# Redesigning a minibinder for an RNA 2',3'-cyclic phosphodiesterase

The target is RNA 2',3'-cyclic phosphodiesterase from a Chloroflexota bacterium.

Target sequence: MARSLRLFVAVELPEEVLAHLTRIMARLRGQVPSGVQWVRPAGLHLTLKFLGNVPEEKLPSIVRAMEAAAFGVGPFTLHIRGAGVFPGPQAPRVVWLGVEGDLPPLRALQERLEEDLARVGFPRELRAFSPHLTVGRIRDRLPPSARQKLLQALDDLGRRESQELTVLALSLMESELAPGGAIYRRRASVPLPGASGQATFVS

Starting binder: MSKYTKDELRDIADGVQPDHNHPLDLDALEEAYLSSPEAAEAAEKRLLEELGPEYAEEYIKVFREMREVAEEEKQ

Predicted complex (target, then binder):
């Protein structure tokens, strides 16, 4: 039996989007006291479906399911806009950027992924899909003054910043859990019809 | 016997499901697992109900390991 990989399906961000978000996050980091573990820009992505630990020999069937889910979904445009925290401002755990724009094709793509991957052994997510980009995590509760500064910085950011994201492909991503944070690698890429090319595997 | 510290297990828990739809309250889960076996069992039932057995499994494994490490540190 070959090794297992921790896999998920996501939309990756192009270099120009990552560059813009990097500048935004540097400003946030400068405005907020310590206590937020900010995501490295290379780790930013829009997660569509988590697969868990997967035997490596299943990668081709996963890619075929991703291709089936993408069928008939041409490229569409999202806007990274808005900012906030989960679960809420009283006890923030996750710092996020919002996703707006052509949400109907995004939700259709996500629902098709759930359906097609369930048929090959990856059960549906029970919780509703809520698209966002995680940009930071808070391990310990922030003091009230730090929390207030964070919320003010996010409110200011959410009103002023917008970044266009054209969705051209789905990526099959591997994560490696590590004490210093997760490490991500692309294992495959499935273009949306009309974007370009064929699905590719990356080792 | 875990090869990770409790703080390292917190890092691992944060990465179990990247960019989760509505992130779990990992602080509350940790508190439950570390407070009593009864609270840990209740937290596991909630994880299974919210995520289903396959997706809850890795959270359960990490938090059980965290409790084991915490109990070893008290001895």
């Amino acid at each position: 039996m070959a090794r297992s990989l921790r896999l998920f399906v996501a939309v990756e961000l192009p270099e120009e989007v990552l560059a813009h978000l990097t500048r935004i996050m540097a400003r946030l980091r400068g405005q907020v006291p310590s206590g937020v573990q900010w995501v490295r820009p290379a780790g930013l992505h829009l997660t569509l479906k988590f697969l868990g630990n997967v035997p490596e020999e299943k990668l081709p069937s996963i890619v075929r399911a991703m291709e089936a889910a993408a069928f008939g979904v041409g490229p569409f445009t999202l806007h990274i806009r808005g900012a906030g925290v989960f679960p809420g401002p009283q006890a923030p755990r996750v710092v996020w950027l919002g996703v707006e724009g052509d949400l109907p094709p995004l939700r259709a793509l996500q629902e098709r992924l759930e359906e097609d991957l369930a048929r090959v052994g990856f059960p549906r997510e029970l919780r509703a899909f809520s698209p966002h980009l995680t940009v930071g995590r808070i391990r310990d509760r922030l003091p009230p003054s730090a929390r207030q500064k964070l919320l003010q910085a996010l409110d200011d950011l959410g009103r002023r910043e917008s970044q266009e994201l054209t969705v051209l492909a789905l990526s099959l991503m591997e994560s490696e859990l590590a004490p210093g944070g997760a490490i991500y690698r692309r294992r495959a890429s499935v273009p949306l019809p009309g974007a370009s090319g064929q699905a590719t595997f990356v080792s | 016997m875990s090869k990770y510290t409790k703080d390292e297990l917190r890092d691992i828990a944060d990465g179990v499901q990247p960019d989760h739809n509505h992130p779990l309250d990992l602080d509350a889960l940790e508190e439950a697992y570390l407070s009593s076996p009864e609270a840990a069992e209740a937290a596991e039932k909630r994880l299974l109900e919210e995520l289903g057995p396959e997706y809850a499994e890795e959270y359960i494994k990490v938090f059980r390991e965290m409790r084991e490490v915490a109990e070893e540190e008290k001895q």

All structures and binding changes here are computed predictions, and none has been measured.

## L24F/E58K

Against the starting design, L24F/E58K is predicted to make a poorer binder. The binder's loop residue L24 only grazes the target's R127, while E58, on helix 4, forms a salt bridge with the target's R6 and a hydrogen bond with N53. The variant has no reliable pose. Lysine facing arginine could be repulsive, but this pair cannot separate the two substitutions.

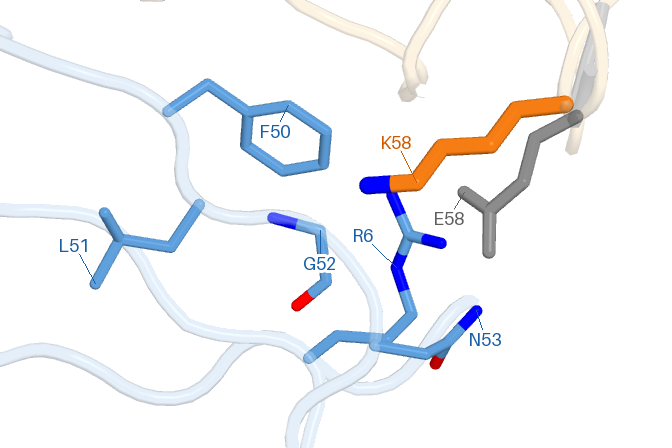
E58K near the target's R6 and N53, overlaid on the earlier pose, with the old side chain gray, the new one orange and target residues blue. Only one of the repeated predictions is pictured each time, with dashes for its possible hydrogen bonds; the text counts only contacts that most of the models share.

## Y55H

For Y55H, modelled binding is about unchanged. On helix 4, tyrosine hydrogen-bonds to the target's K49 and to the backbone of F50 and P123, also packing against the latter two. The smaller histidine just brushes the target's F50 and L51, and the binder's E54 leaves P123. The contacts do not explain why these losses cost so little.

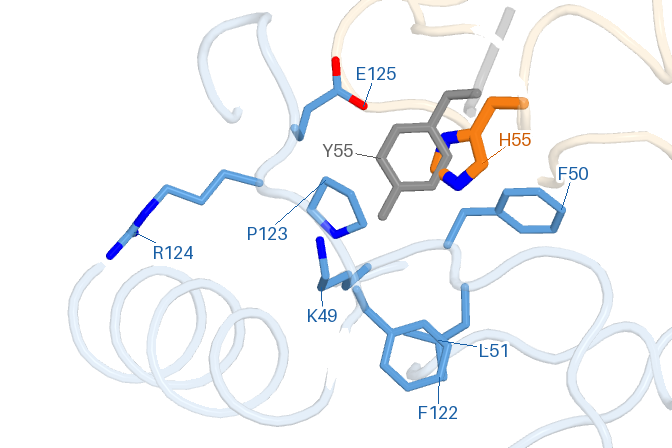
Y55H beside the target's K49, F50 and P123.

## D11K

D11K yields a binder expected to grip less firmly. D11, on helix 1, pairs with the target's R139 and rests against P179. With lysine, no dependable pose emerges, plausibly because an attraction to R139 becomes a repulsion.

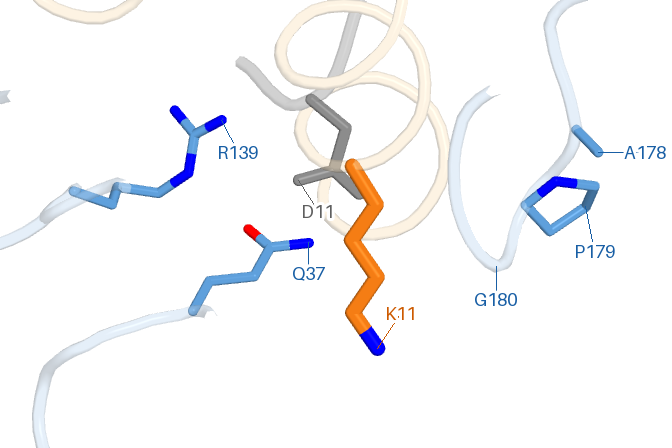
D11K near the target's R139 and P179.

## E8Q

E8Q is predicted to leave binding much as it is. Glutamate and glutamine both lie against the target's P179 from helix 1, which suggests this contact needs no charge.

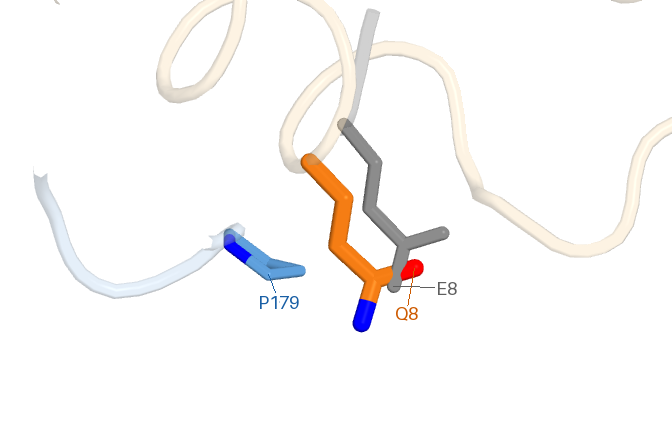
E8Q next to the target's P179.

## E58K

For E58K alone, the computed result is impaired binding, again without a trustworthy pose. Lysine cannot replace glutamate's salt bridge with the target's R6, the likely cause. This substitution is enough to hurt the prediction without L24F, whose own effect remains unknown.

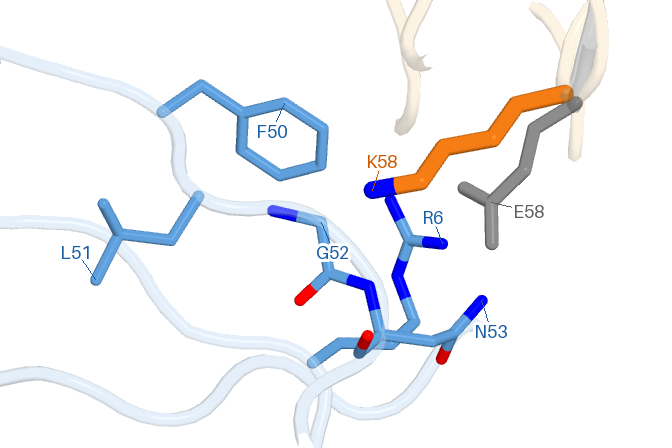
E58K overlaid on the earlier pose, near the target's R6, F50 and N53.

## N21Q

N21Q gives a weaker predicted grip. N21, in the loop after helix 1, sits against the target's F129 and hydrogen-bonds to the backbone of S130. Glutamine offers the same amide one carbon farther out, yet the variant finds no convincing pose. Side-chain length may matter here.

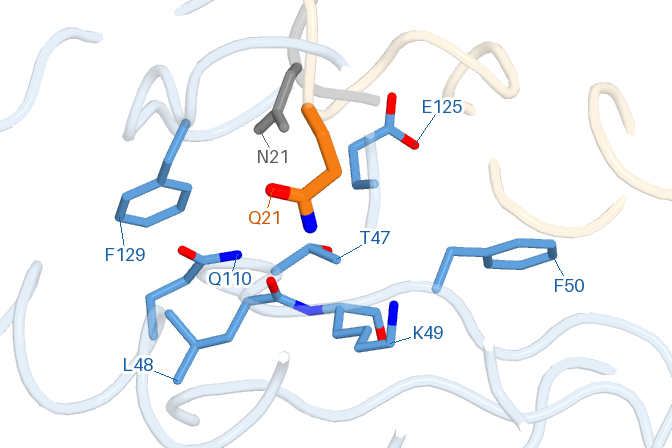
N21Q among the target's T47, K49 and F129.

## V16I

V16I is predicted to make a better binder, and it becomes the best design so far. Both residues on helix 1 make a backbone hydrogen bond to the target's R6. Elsewhere, the binder's D14 loses its salt bridge with R93, its E58 loses the bond to N53, and its R10 approaches the like-charged R139. These changes do not explain the gain, though isoleucine does offer more nonpolar surface.

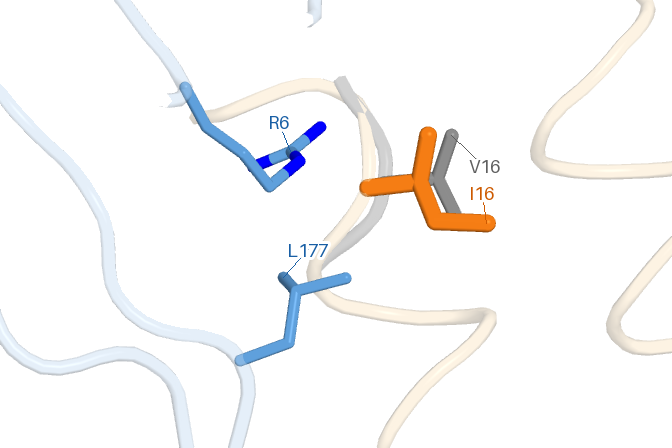
V16I beside the target's R6 and L177.

## I16D

With I16D, modelled binding falls far below the best design so far. Isoleucine's backbone bond to the target's R6 gives way to a complex with no reliable pose. An acid near arginine might seem attractive, but this position appears to prefer a nonpolar side chain.

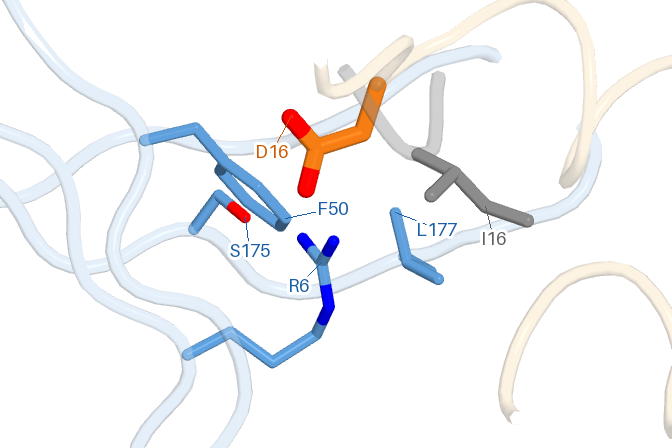
I16D overlaid on the earlier pose, near the target's R6, F50 and L177.

## E50T

E50T yields a binder expected to hold about as firmly. On helix 3, the binder's E50 skims the target's L126 and R127. Threonine settles against R127, and the binder's P23 picks up H132, but the added packing brings no clear benefit.

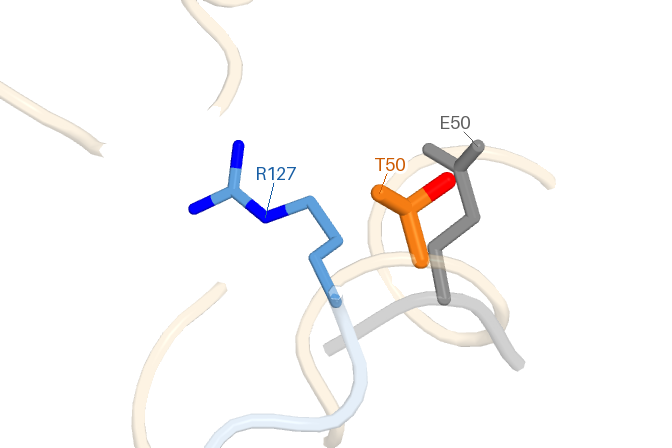
E50T beside the target's R127.

## E8L/I16E

E8L/I16E is predicted to make a much poorer binder. Before the change, E8 touches the target's P179 and I16 bonds through its backbone to R6; afterward, the pose is uncertain. A second acid at position 16 echoes I16D, although leucine at position 8 may share the blame.

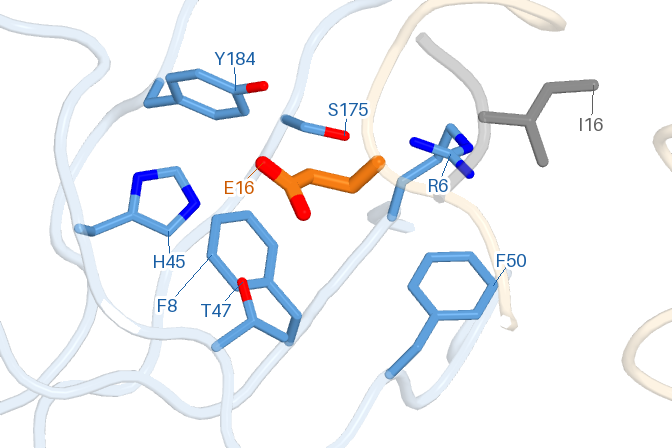
I16E overlaid on the earlier pose, near the target's R6, F8 and F50.

## P18A/P23L

For P18A/P23L, computed binding improves greatly, making this the best design so far, with V16I retained. P18, on helix 1, lies against the target's aromatic F8, F50 and Y184, whereas alanine only grazes H45, T47 and R137. In the loop, P23 touches the target's F86, and leucine extends that contact to V94 and H132.

The surrounding interface rearranges. The binder's D14 gains a salt bridge and a backbone hydrogen bond with R137, I16 trades its bond to R6 for packing on L177, and D19 now sits against the three aromatics. The binder's Q17 leaves F50, and its H22 loses a backbone bond to R127.

Leucine may fill a nonpolar patch better, and removing prolines may let the backbone settle differently. Neither substitution is tested alone, so the credit belongs to the pair.

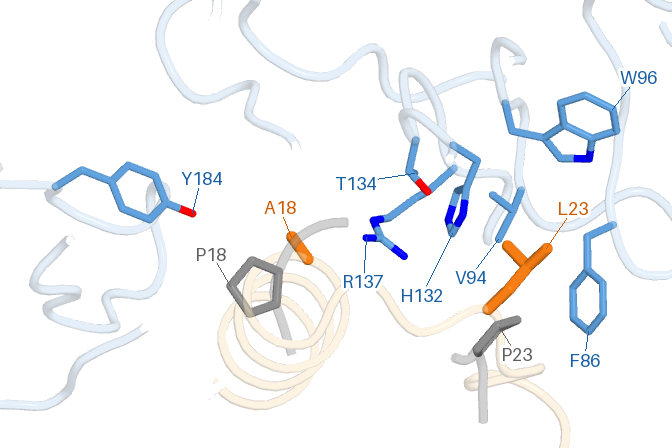
P18A and P23L with the target's F86, V94, H132, R137 and Y184.

## D11N

D11N leaves the predicted grip about the same. Asparagine replaces the salt bridge to the target's R139 with a hydrogen bond, stays against P179 and bonds to its backbone. Taken with D11K, this suggests that a neutral polar partner suits R139, while a positive one does not.

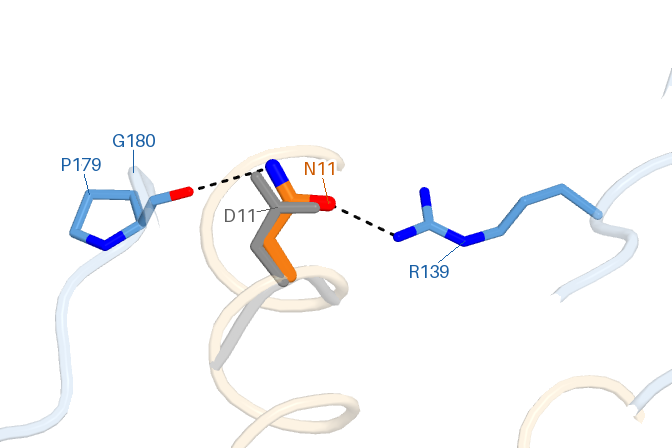
D11N beside the target's R139 and P179.

## R10Q/E58R

R10Q/E58R is predicted to bind far worse than the best design so far. On helix 1, R10 presses against the target's R139 despite their like charges, while glutamine makes no lasting contact. Arginine at position 58 loses the salt bridge with R6 and barely reaches the target's F50. The binder's Y4, E8 and D11 all leave P179, although D14 and N21 gain polar contacts. Charge reversal near R6 is a plausible contributor, but R10Q may matter too.

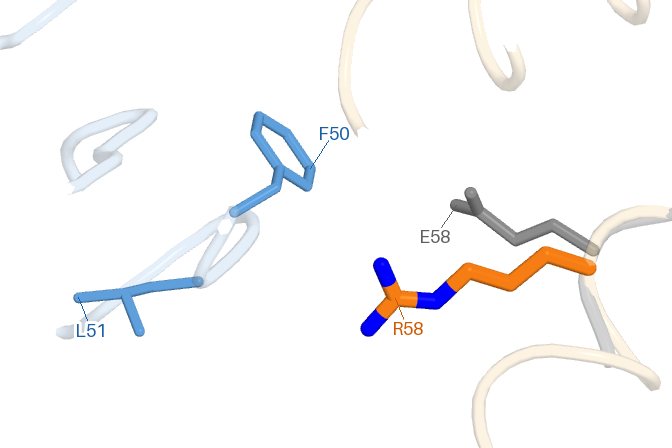
E58R near the target's F50 and L51, with the old binder overlaid on the new pose.

## N21M

For N21M, modelled binding weakens. Here asparagine rests on the target's T47 and bonds to the backbone of S130. Methionine instead lies against F86, V94, W96 and H132, largely the patch used by the binder's L23. The binder's D19, H22 and L51 lose contacts with Y184, E125 and R127, respectively. As with glutamine, a longer side chain seems to unsettle this loop.

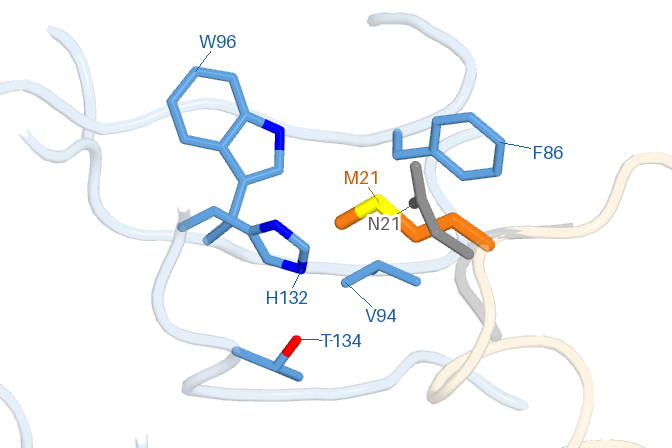
N21M near the target's F86, V94, W96 and H132, with the old binder overlaid on the new pose.

## D25N

D25N yields a binder expected to grip about equally well. Either loop residue only brushes the target's F86, P87 and R93, so the charge probably contributes little.

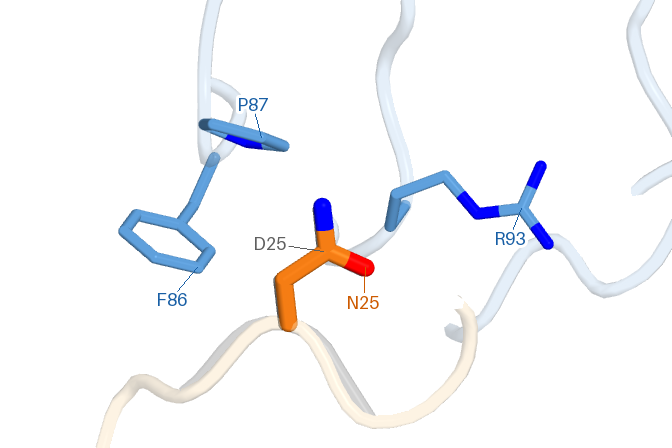
D25N near the target's F86, P87 and R93.

## L51Y

L51Y is predicted to make little difference. Leucine and tyrosine both pack against the target's R127 from helix 3. The binder's N21 switches its hydrogen bonding from S130 to H132, and its D27 meets R139. The larger ring seems to fit without adding an advantage.

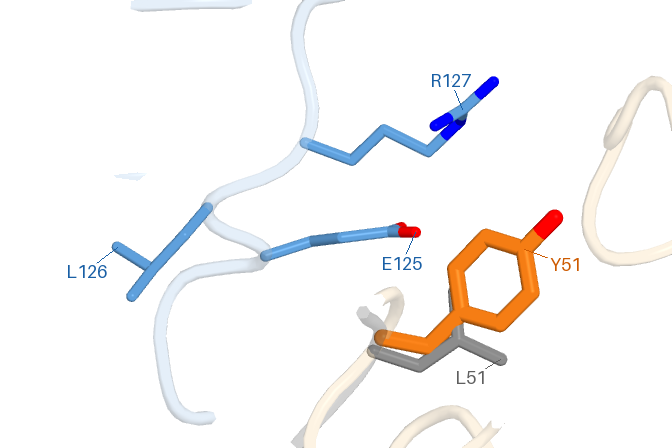
The binder's L51Y beside the target's L126 and R127.

## E54R/E58P

For E54R/E58P, computed binding is impaired. On helix 4, E54 touches the target's P123; arginine keeps that contact, adds F122 and hydrogen-bonds to the target backbone at L51 and N53. Proline at position 58, however, gives up the R6 salt bridge and the packing on F50, and the binder's D19 loses contacts with R6 and Y184. The missing acid, or proline's tendency to disrupt helices, may outweigh the new bonds, though the substitutions are not separated.

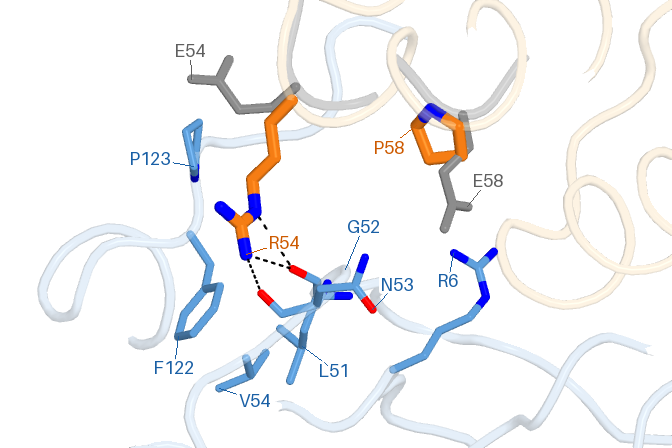
E54R and E58P with the target's R6, L51, N53, F122 and P123.

## L23M/E49D

L23M/E49D leaves the expected grip essentially unchanged. Methionine keeps leucine's contacts with the target's F86 and H132 while exchanging V94 for W96. On helix 3, either acid at position 49 just skims the target's L126. The patch under position 23 appears to accept both hydrophobic side chains.

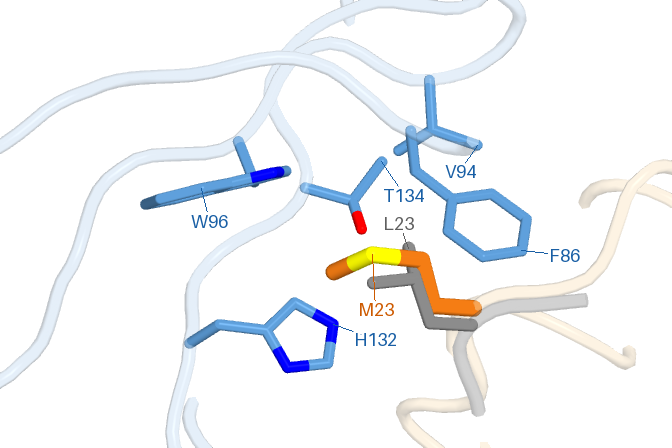
L23M against the target's F86, W96 and H132.

## The best design and what the predictions favor

The best design overall carries V16I/P18A/P23L and is predicted to bind far better than the start, with a confidently modelled interface.

Final binder: MSKYTKDELRDIADGIQADHNHLLDLDALEEAYLSSPEAAEAAEKRLLEELGPEYAEEYIKVFREMREVAEEEKQ

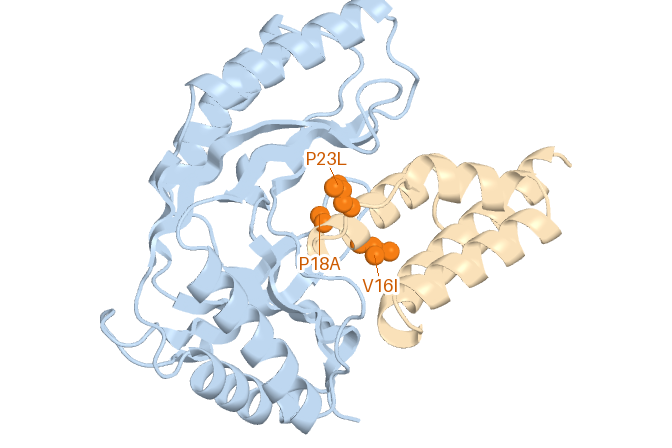
The final complex, with the target pale blue, the binder pale orange and the substituted side chains as orange spheres.

The predictions favor nonpolar side chains at two binder positions: isoleucine at 16, against the target's L177, and leucine or possibly methionine at 23, against F86 and H132. The gain with L23 comes together with alanine at 18.

Around these, the binder's acids meet the target's arginines: D11 with R139, D14 with R137 and R139, D27 with R93, and D19 and E58 with R6. Of these, only 11 and 58 are varied. Position 11 also accepts asparagine, while every variant lacking E58 fares worse. Position 21 favors its short asparagine, which reaches the target backbone at S130.

Individual changes to Q8, N25, T50, Y51 or H55 in the binder barely move the predictions. What they disfavor is an acid at 16, a positive charge at 11 or 58, and a longer side chain at 21.